# Fitting a nanobody to a charged and oily surface of HPr

How can one binder satisfy charged and oily side chains that lie almost side by side? Oily groups favor burial, while charges give up their water at a cost unless they find a partner. This is the problem posed by a largely helical site on our target, the phosphocarrier protein HPr from Lachnospiraceae. All structures and outcomes here are computed predictions, and none comes from an experiment.

Target sequence: MVSKKIVINNDLGIHLRPAGKLADAGMHYSCSIYLARNGKRVNGKSLLSILSLGIKKGYEVEIQCDGKDEQEALDAFVKILEDNG

Starting nanobody: QVQLQESGGGLVQAGGSLRLSCAASGQTSSIKAMGWFRQAPGKEREFVALIILREGLTYYADSVQGRFTISRDNAETTVYLQMNSLKPEDTAVYYCAASTSLAALYPEDYDYWGQGTQVTVSS

A model of the two together, with the target as the first chain:
């Protein structure tokens, strides 16, 4: 398992567009992918689950990837969040 | 390839209602989102409403929230825009659009577009 914490800088947080990019990207990886904040952990491949976290600007979110392609998945999610937030 | 056909546009008095339809044909199984955009003369094409087909999630521009409702036909890839309490500022050409991506908010996120249908709201 690999993980990384990121502070979200996008004024709108993880809204529909970045959440859609995460869910789309997550479908390319076989590993489990989770987003976590304040003890709540959701499926990072599910658009509805990602949106349910309600991540806003300034929030710290943790990306957790566990499986065969875990590092590649982590890198992809980090890039999406840094490019969009 | 996907083809989109809008219908239901027309002239309506302020305060009135119209229902737009958009039928998708072709390789529709790849479509993840459908939406409506509009363009008034001299302005950029702007977002109106979208629906994420699998999840049934709907999103609206602030200017139409509470007045417009996007919906879909469960049996076919057809979406509708119910427009209530119409105002003259809603006058525009309305375009249906379809995306193969869940990141489907801006015009550049949409892969397929209809030809547009005119909606004119008189005062």
């Amino acid at each position: 398992m690999v993980s990384k914490k990121i502070v979200i800088n996008n004024d709108l947080g993880i809204h529909l567009r970045p959440a859609g990019k995460l869910a789309d990207a997550g479908m390319h990886y076989s590993c489990s992918i989770y987003l976590a904040r304040n003890g709540k952990r959701v499926n990072g491949k599910s658009l509805l689950s990602i949106l349910s976290l309600g991540i806003k600007k300034g929030y710290e979110v943790e990306i957790q990837c566990d499986g065969k392609d875990e590092q590649e998945a982590l890198d992809a999610f980090v890039k999406i969040l840094e490019d969009n937030g | 390839q996907v083809q989109l056909q809008e219908s239901g546009g027309g002239l309506v008095q302020a305060g009135g209602s119209l229902r737009l339809s958009c039928a998708a044909s072709g390789q529709t199984s790849s479509i993840k989102a459908m939406g409506w955009f509009r363009q008034a003369p001299g302005k950029e094409r702007e977002f109106v409403a979208l629906i994420i087909l699998r999840e049934g999630l709907t999103y609206y521009a602030d200017s139409v929230q509470g007045r417009f409702t996007i919906s879909r036909d469960n049996a076919e890839t057809t979406v509708y825009l119910q427009m209530n309490s119409l105002k003259p500022e809603d006058t525009a050409v309305y375009y249906c659009a379809a995306s193969t991506s869940l990141a489907a908010l801006y015009p550049e996120d949409y892969d397929y577009w209809g030809q547009g249908t005119q909606v004119t709201v008189s005062s």

Numbering runs sequentially along each chain and follows no antibody scheme. The target offers oily Leu16, Leu47 and Leu48 alongside positive Arg17 and negative Asp24. The nanobody meets them with its binding loops, CDR1, CDR2 and CDR3. Every substitution is made in the nanobody, and each variant is built on and compared with the working design, the best one so far.

## Tyr59Ser, Leu102Ile and Asp109Thr

In CDR2, Tyr59 rests on the target's Leu16. In CDR3, Leu102 covers target Gly20, Asp24 and Leu47, with a backbone hydrogen bond to Asp24, while Asp109 forms a salt bridge with target Arg17. What happens when they change together?

The combination is predicted to be severely damaging, and no reliable binding arrangement emerges. Lost packing and a lost charge pair are plausible causes, but no substitution can be singled out.

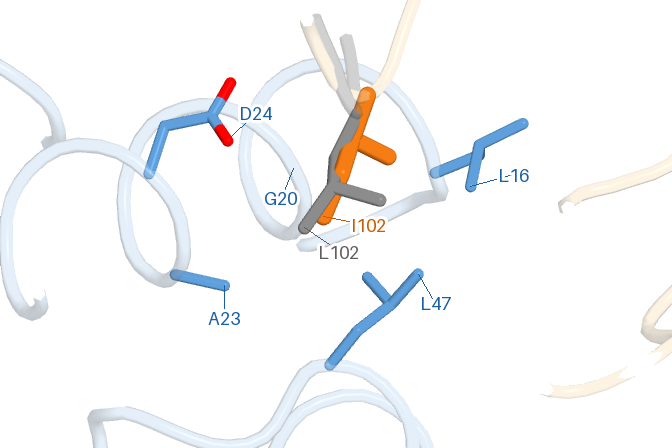
Leu102Ile is overlaid on the earlier design's pose, with the old side chain gray, the new one orange, and target Leu16, Gly20, Ala23, Asp24 and Leu47 blue. Only one of the repeated predictions is pictured each time, with dashes for its possible hydrogen bonds; the description keeps to bonds found in a majority of the models.

## Ser101Arg, Leu102Phe and Tyr106Gly

Within CDR3, Ser101 and Leu102 both hydrogen-bond to target Asp24, and Tyr106 lies against target Arg17. How does the loop respond to more bulk near the aspartate and less near the arginine?

Here the prediction is strongly damaging, with no dependable pose. Crowding near Asp24, loss of the tyrosine ring, or both could be responsible.

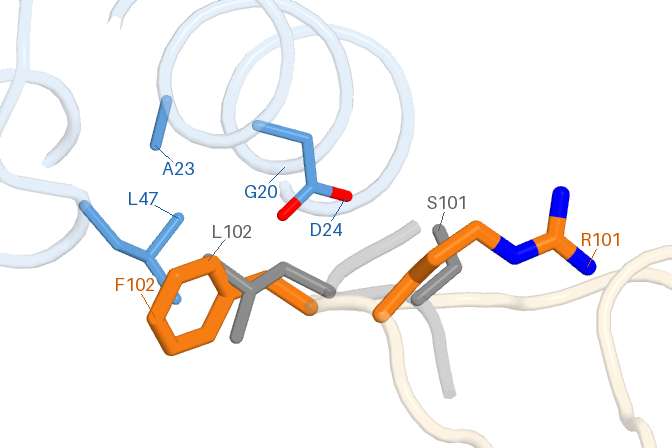
Leu102Phe and Ser101Arg appear with target Gly20, Ala23, Asp24 and Leu47.

## Gly56Ala

Gly56 in CDR2 has no steady contact with the target. Does adding a methyl group matter?

It is predicted to be advantageous, and Ala56 enters the working design. Alanine makes no steady contact either, so contacts do not explain the gain. It allows fewer backbone shapes than glycine and may steady the loop.

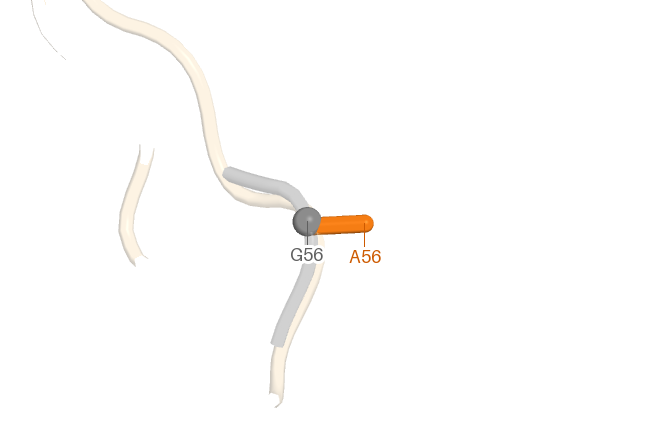
Gly56Ala is shown with no target residue close enough to draw.

## Ala56Gly, Ala103Pro and Asp111Ala

Ala103 in CDR3 nestles against target Arg17, Gly20 and Lys21, whereas Ala56 and CDR3's Asp111 have no lasting target contact. What follows if proline takes position 103, glycine returns at 56 and position 111 loses its charge?

This set is predicted to be very damaging, leaving the binder's placement uncertain. It undoes the preceding gain, and proline may also distort a closely fitted stretch of backbone.

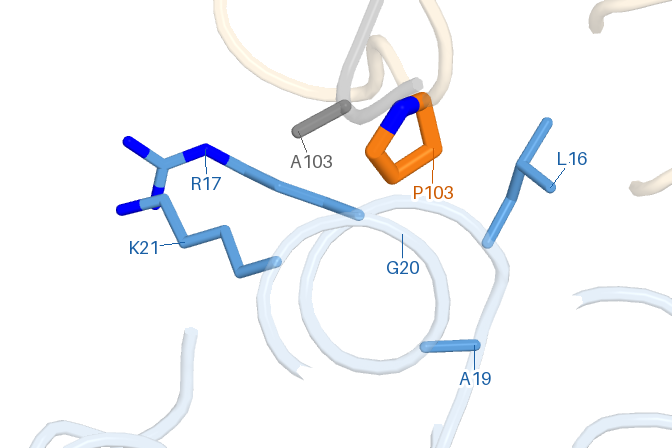
Ala103Pro is drawn with target Leu16, Arg17, Ala19, Gly20 and Lys21.

## Lys32Tyr, Glu55Met and Leu105Asp

Lys32 in CDR1 makes a salt bridge with target Asp24, Glu55 in CDR2 leans on target Leu48, and Leu105 in CDR3 only grazes target Arg17. What does redistributing the charges do?

The changes are predicted to be highly damaging, and no convincing complex forms. Aspartate near arginine is reasonable chemistry, but losing the Lys32 salt bridge may outweigh anything it offers.

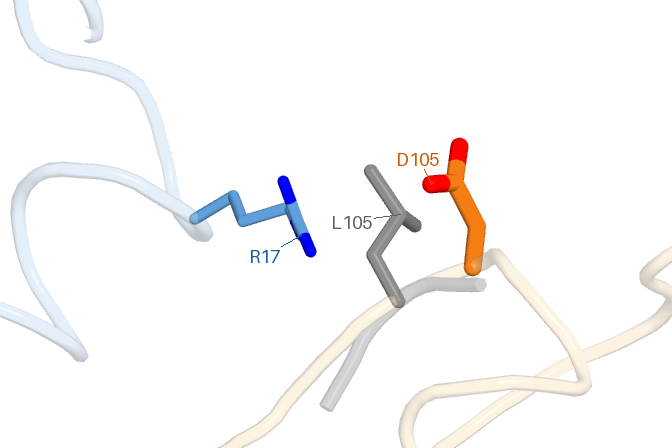
Leu105Asp is superimposed on the earlier design's pose beside target Arg17.

## Leu50Trp, Tyr59His and Asp109Ala

Leu50 and Tyr59 of CDR2 both touch target Leu16, and Asp109 pairs with target Arg17. How do different rings around Leu16 fare alongside a neutral residue at 109?

Together they are predicted to be severely damaging. Without a trustworthy pose, we can only suspect that tryptophan is too large or that the salt bridge is missed.

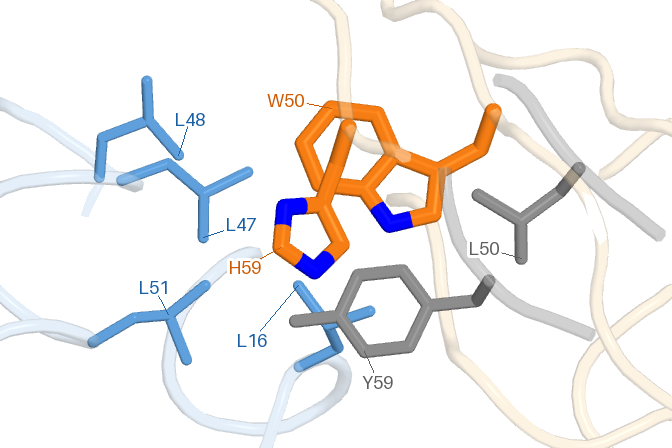
Leu50Trp and Tyr59His appear with target Leu16, Leu47, Leu48 and Leu51.

## Thr100Leu, Leu102Arg and Leu105Glu

In CDR3, Thr100 has no steady target contact, Leu102 lies over target Gly20, Asp24 and Leu47, and Leu105 brushes target Arg17. What if the threonine becomes oily and both leucines become charged?

The variant is predicted to be advantageous, and all three substitutions carry forward. Arg102 keeps the backbone hydrogen bond to target Asp24 and adds a salt bridge to it. It also touches target Ala23 and Leu47 and hydrogen-bonds to the Ala23 backbone.

Glu105 settles against target Leu16 and Arg17, hydrogen-bonding to His15 and the Arg17 backbone, while Leu100 finds no steady partner. The new polar contacts probably help, though their separate contributions are unknown.

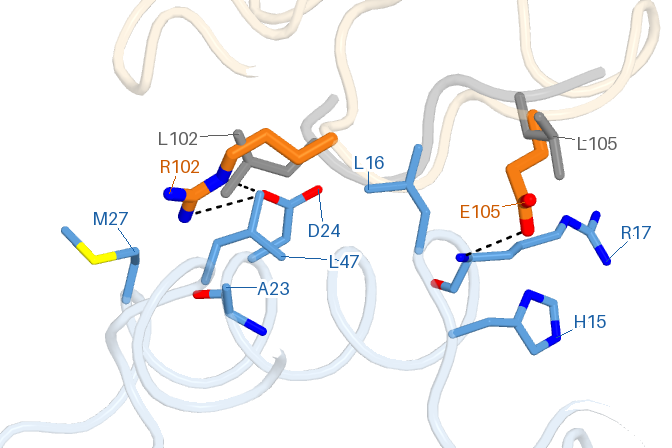
Leu102Arg and Leu105Glu are shown with target His15, Leu16, Arg17, Ala23, Asp24 and Leu47.

## Leu50Phe

Leu50 sits against target Leu16. Does an aromatic side chain suit this oily contact?

Phenylalanine is predicted to be strongly damaging and yields no reliable pose. Both residues are hydrophobic, so size or shape is the likely difficulty.

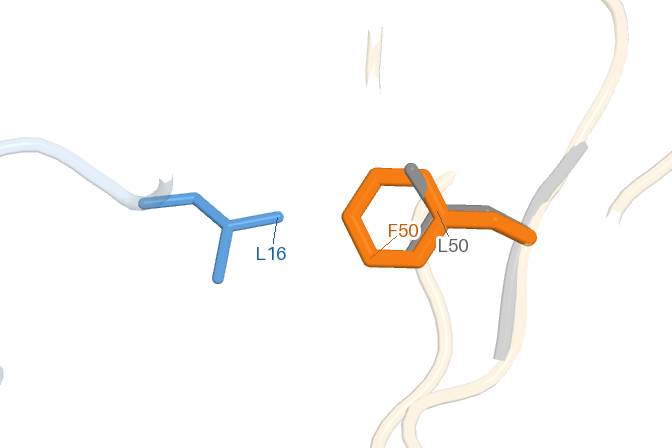
Leu50Phe is laid onto the earlier design's pose next to target Leu16.

## Arg102Trp

Arg102 bonds with target Ala23 and Asp24 and reaches Leu47. What would a broad ring do here?

The swap is predicted to be very damaging, with no well-defined complex. Tryptophan cannot form the salt bridge, and its rigid ring may fit poorly against the helix.

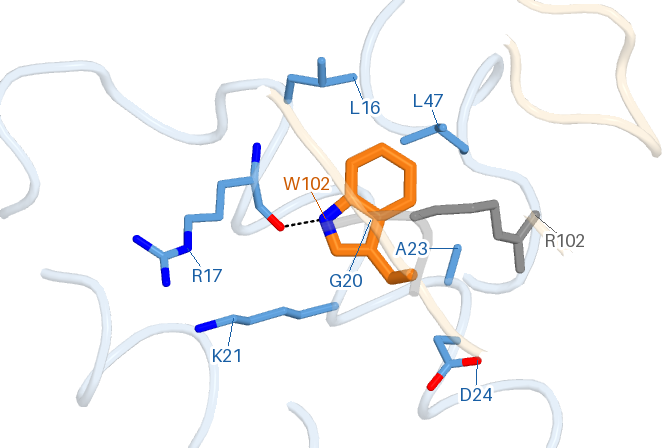
Arg102Trp appears with target residues including Gly20, Ala23, Asp24 and Leu47.

## Leu50Lys

Lysine offers a flexible carbon chain with a charged tip. Can it take over Leu50's contact with target Leu16?

It is predicted to be highly damaging, and the binder has no clear placement. A likely cost is burying a charge against an oily surface.

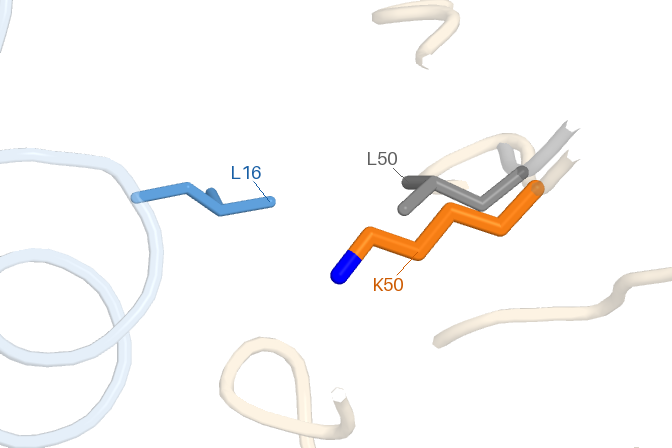
Leu50Lys is drawn with target Leu16.

## Tyr106Glu

Tyr106 lies against the target's positive Arg17. How does a negative side chain compare?

Glutamate is predicted to be severely damaging. It hardly reaches Arg17, and the neighboring Glu105 loses its hydrogen bond to target His15. The ring apparently supplies packing and loop support that an opposite charge cannot replace.

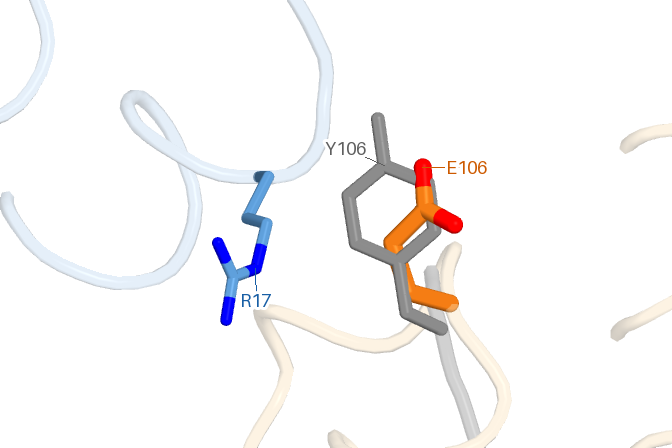
Tyr106Glu is shown beside target Arg17.

## Pro107Leu

Pro107 in CDR3 makes no sustained contact with the target. What comes of exchanging its backbone constraint for a leucine?

This substitution is predicted to be advantageous and joins the working design. Leu107 also lacks a steady contact, so the interface offers no direct explanation. The loop may simply adopt its bound shape more easily.

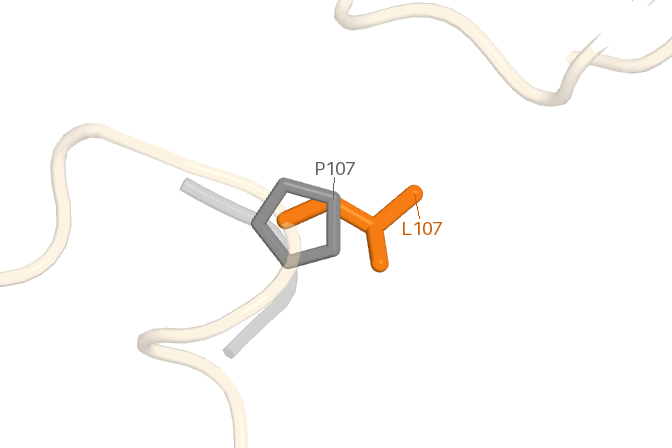
Pro107Leu is shown without target residues, as none is near enough to draw.

## Ile52Pro, Ala103Asp and Glu108Tyr

Ile52 in CDR2 now touches target Leu16 and Leu47. In CDR3, Ala103 fits against target Arg17, Gly20 and Lys21, and Glu108 skims Arg17. How are a proline, an acid and a ring received at these positions?

They are predicted to be strongly damaging, and no credible pose results. Proline could disturb the hydrophobic contact, and aspartate may be too large and polar for the space over Gly20.

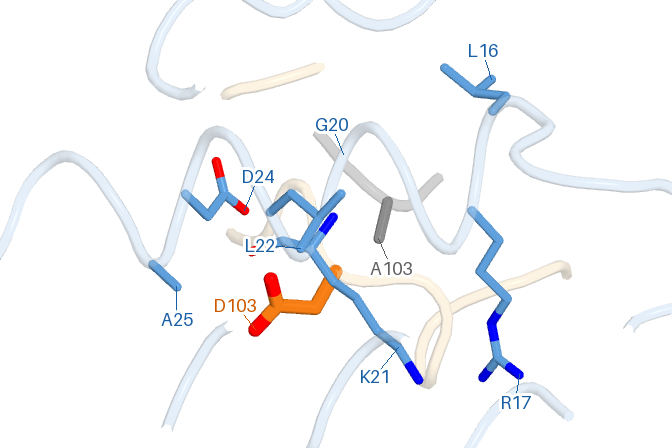
Ala103Asp is overlaid on the earlier design's pose near target residues including Arg17, Gly20, Lys21 and Asp24.

## Leu50Thr, Glu55Met and Leu57Trp

These CDR2 positions face the target's leucines: Leu50 meets Leu16, Glu55 meets Leu47 and Leu48, and Leu57 meets Leu48. What does reshaping this surface do?

The result is predicted to be very damaging, with the binding arrangement unresolved. Threonine may cover Leu16 poorly, or tryptophan may crowd Leu48.

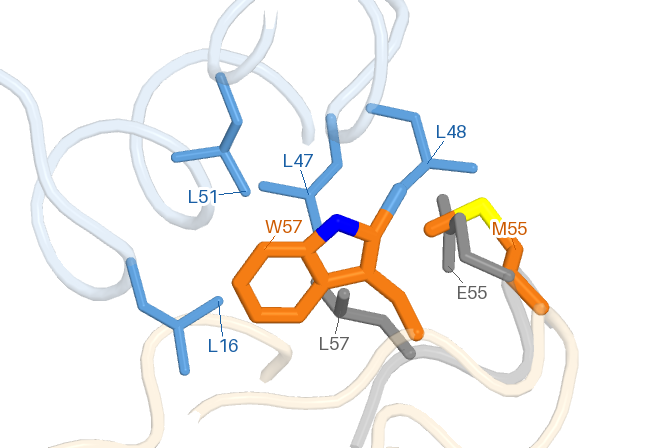
Leu57Trp and Glu55Met appear with target Leu16, Leu47, Leu48 and Leu51.

## Tyr59Phe

Tyr59 rests on target Leu16. Does removing just its hydroxyl make a difference?

The removal is predicted to be damaging, although Phe59 still touches Leu16. The contacts leave this unexplained, but the position may favor a polar tip.

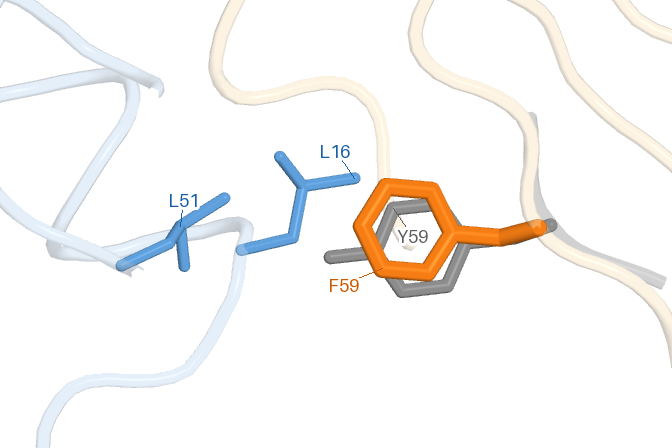
Tyr59Phe is drawn with target Leu16 and Leu51.

## Glu55Asn, Arg102Tyr and Asp109Pro

Glu55 lies along target Leu47 and Leu48, while Arg102 and Asp109 form salt bridges with target Asp24 and Arg17, respectively. What if all three become neutral?

This combination is predicted to be highly damaging and gives no dependable pose. The lost charge pairs are likely contributors, perhaps along with ring bulk at 102 and backbone strain at 109.

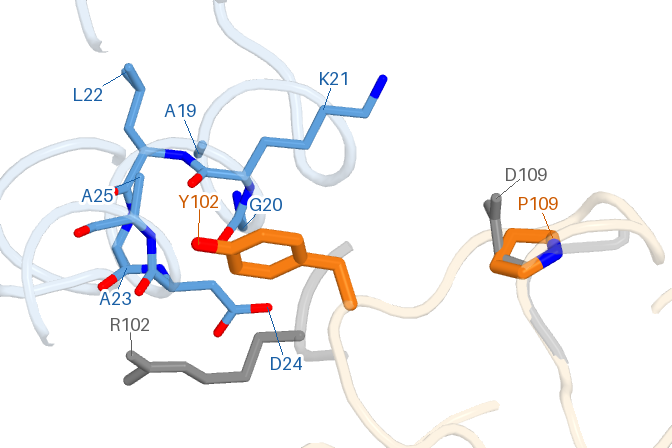
Arg102Tyr and Asp109Pro are placed on the earlier design's pose with target residues Ala19 through Ala25.

## Tyr59Arg, Arg102Leu and Asp111Asn

Tyr59 touches target Leu16, Arg102 engages target Ala23, Asp24 and Leu47, and Asp111 has no steady partner. How does restoring leucine at 102 work alongside arginine at 59 and an amide at 111?

The trio is predicted to be advantageous and becomes part of the working design. Leu102 covers target Gly20, Ala23 and Asp24 and retains the backbone hydrogen bond. Arg59 only grazes target Leu51, Asn111 has no steady contact, and Ile52 loses touch with target Leu16. These contacts do not account for the gain, and no single substitution can claim it.

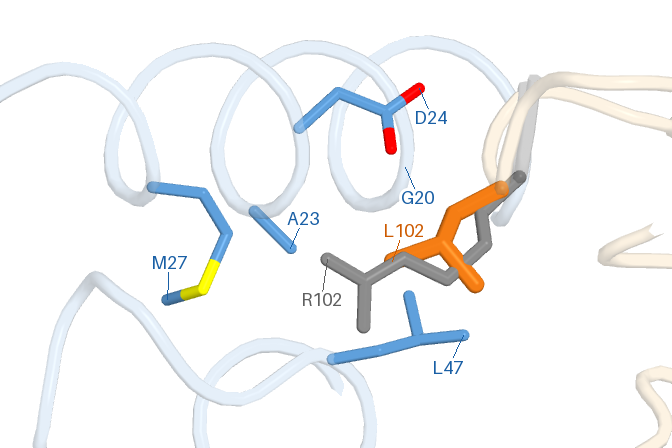
Arg102Leu is shown with target Gly20, Ala23, Asp24, Met27 and Leu47.

## Leu102Ile

Leu102 lies on the target helix at Gly20, Ala23 and Asp24. Does it matter where the side chain branches?

Isoleucine is predicted to be severely damaging. It keeps the backbone hydrogen bond and touches target Gly20, Asp24 and Leu47, but leaves Ala23, and the binder's Lys32 loses its salt bridge to Asp24. Branching nearer the backbone may shift the fit enough to disturb another loop.

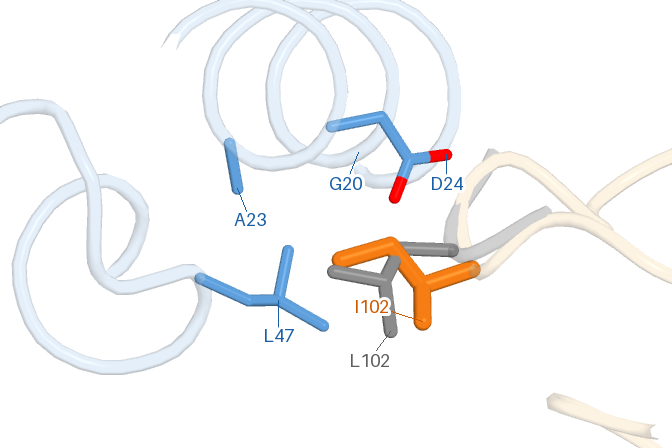
Leu102Ile appears with target Gly20, Ala23, Asp24 and Leu47.

## The resulting design

The best design carries Gly56Ala, Tyr59Arg, Thr100Leu, Leu105Glu, Pro107Leu and Asp111Asn. Together they are predicted to be highly advantageous relative to the start, and the interface is modelled with confidence.

Final sequence: QVQLQESGGGLVQAGGSLRLSCAASGQTSSIKAMGWFRQAPGKEREFVALIILREALTRYADSVQGRFTISRDNAETTVYLQMNSLKPEDTAVYYCAASLSLAAEYLEDYNYWGQGTQVTVSS

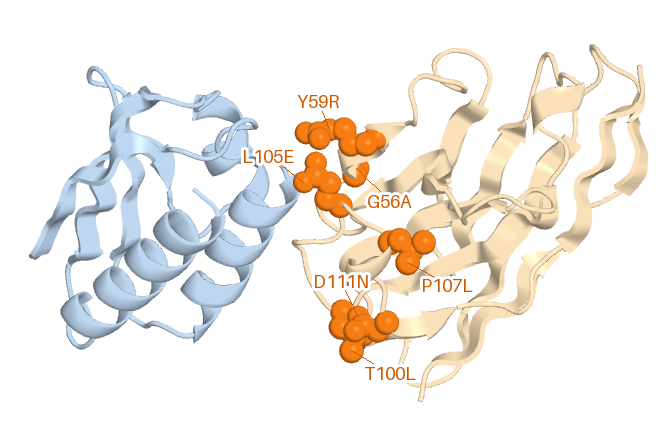
The whole complex shows the target in pale blue and the binder in pale orange, with side chains that differ from the start as orange spheres.

## What this target wants from a binder

Over the target's Leu16, Leu47 and Leu48, the predictions favor nonaromatic packing from the binder's Leu50, Ile52, Glu55 and Leu57. The evidence is clearest at position 50, where leucine is strongly preferred to phenylalanine or lysine.

Around target Gly20 and Asp24, the favored design has a positive Lys32, a hydrogen-bonding Ser101 and a small Ala103, although none of these is changed in isolation. Position 102 accommodates leucine or arginine, while isoleucine and aromatic rings are best avoided.

Near target His15 and Arg17, the predictions favor a ring among acids. Tyr106 lies against both residues, Glu105 hydrogen-bonds to His15 and the nearby backbone, and Glu108 and Asp109 form salt bridges with Arg17.

Away from the main contacts, alanine at 56 and leucine at 107 are each favored, possibly through loop shape. Within the interface, the predictions argue against adding bulk or charge at 50, trading the ring at 106 for an acid, and combining substitutions that remove the Lys32 or Asp109 salt bridge.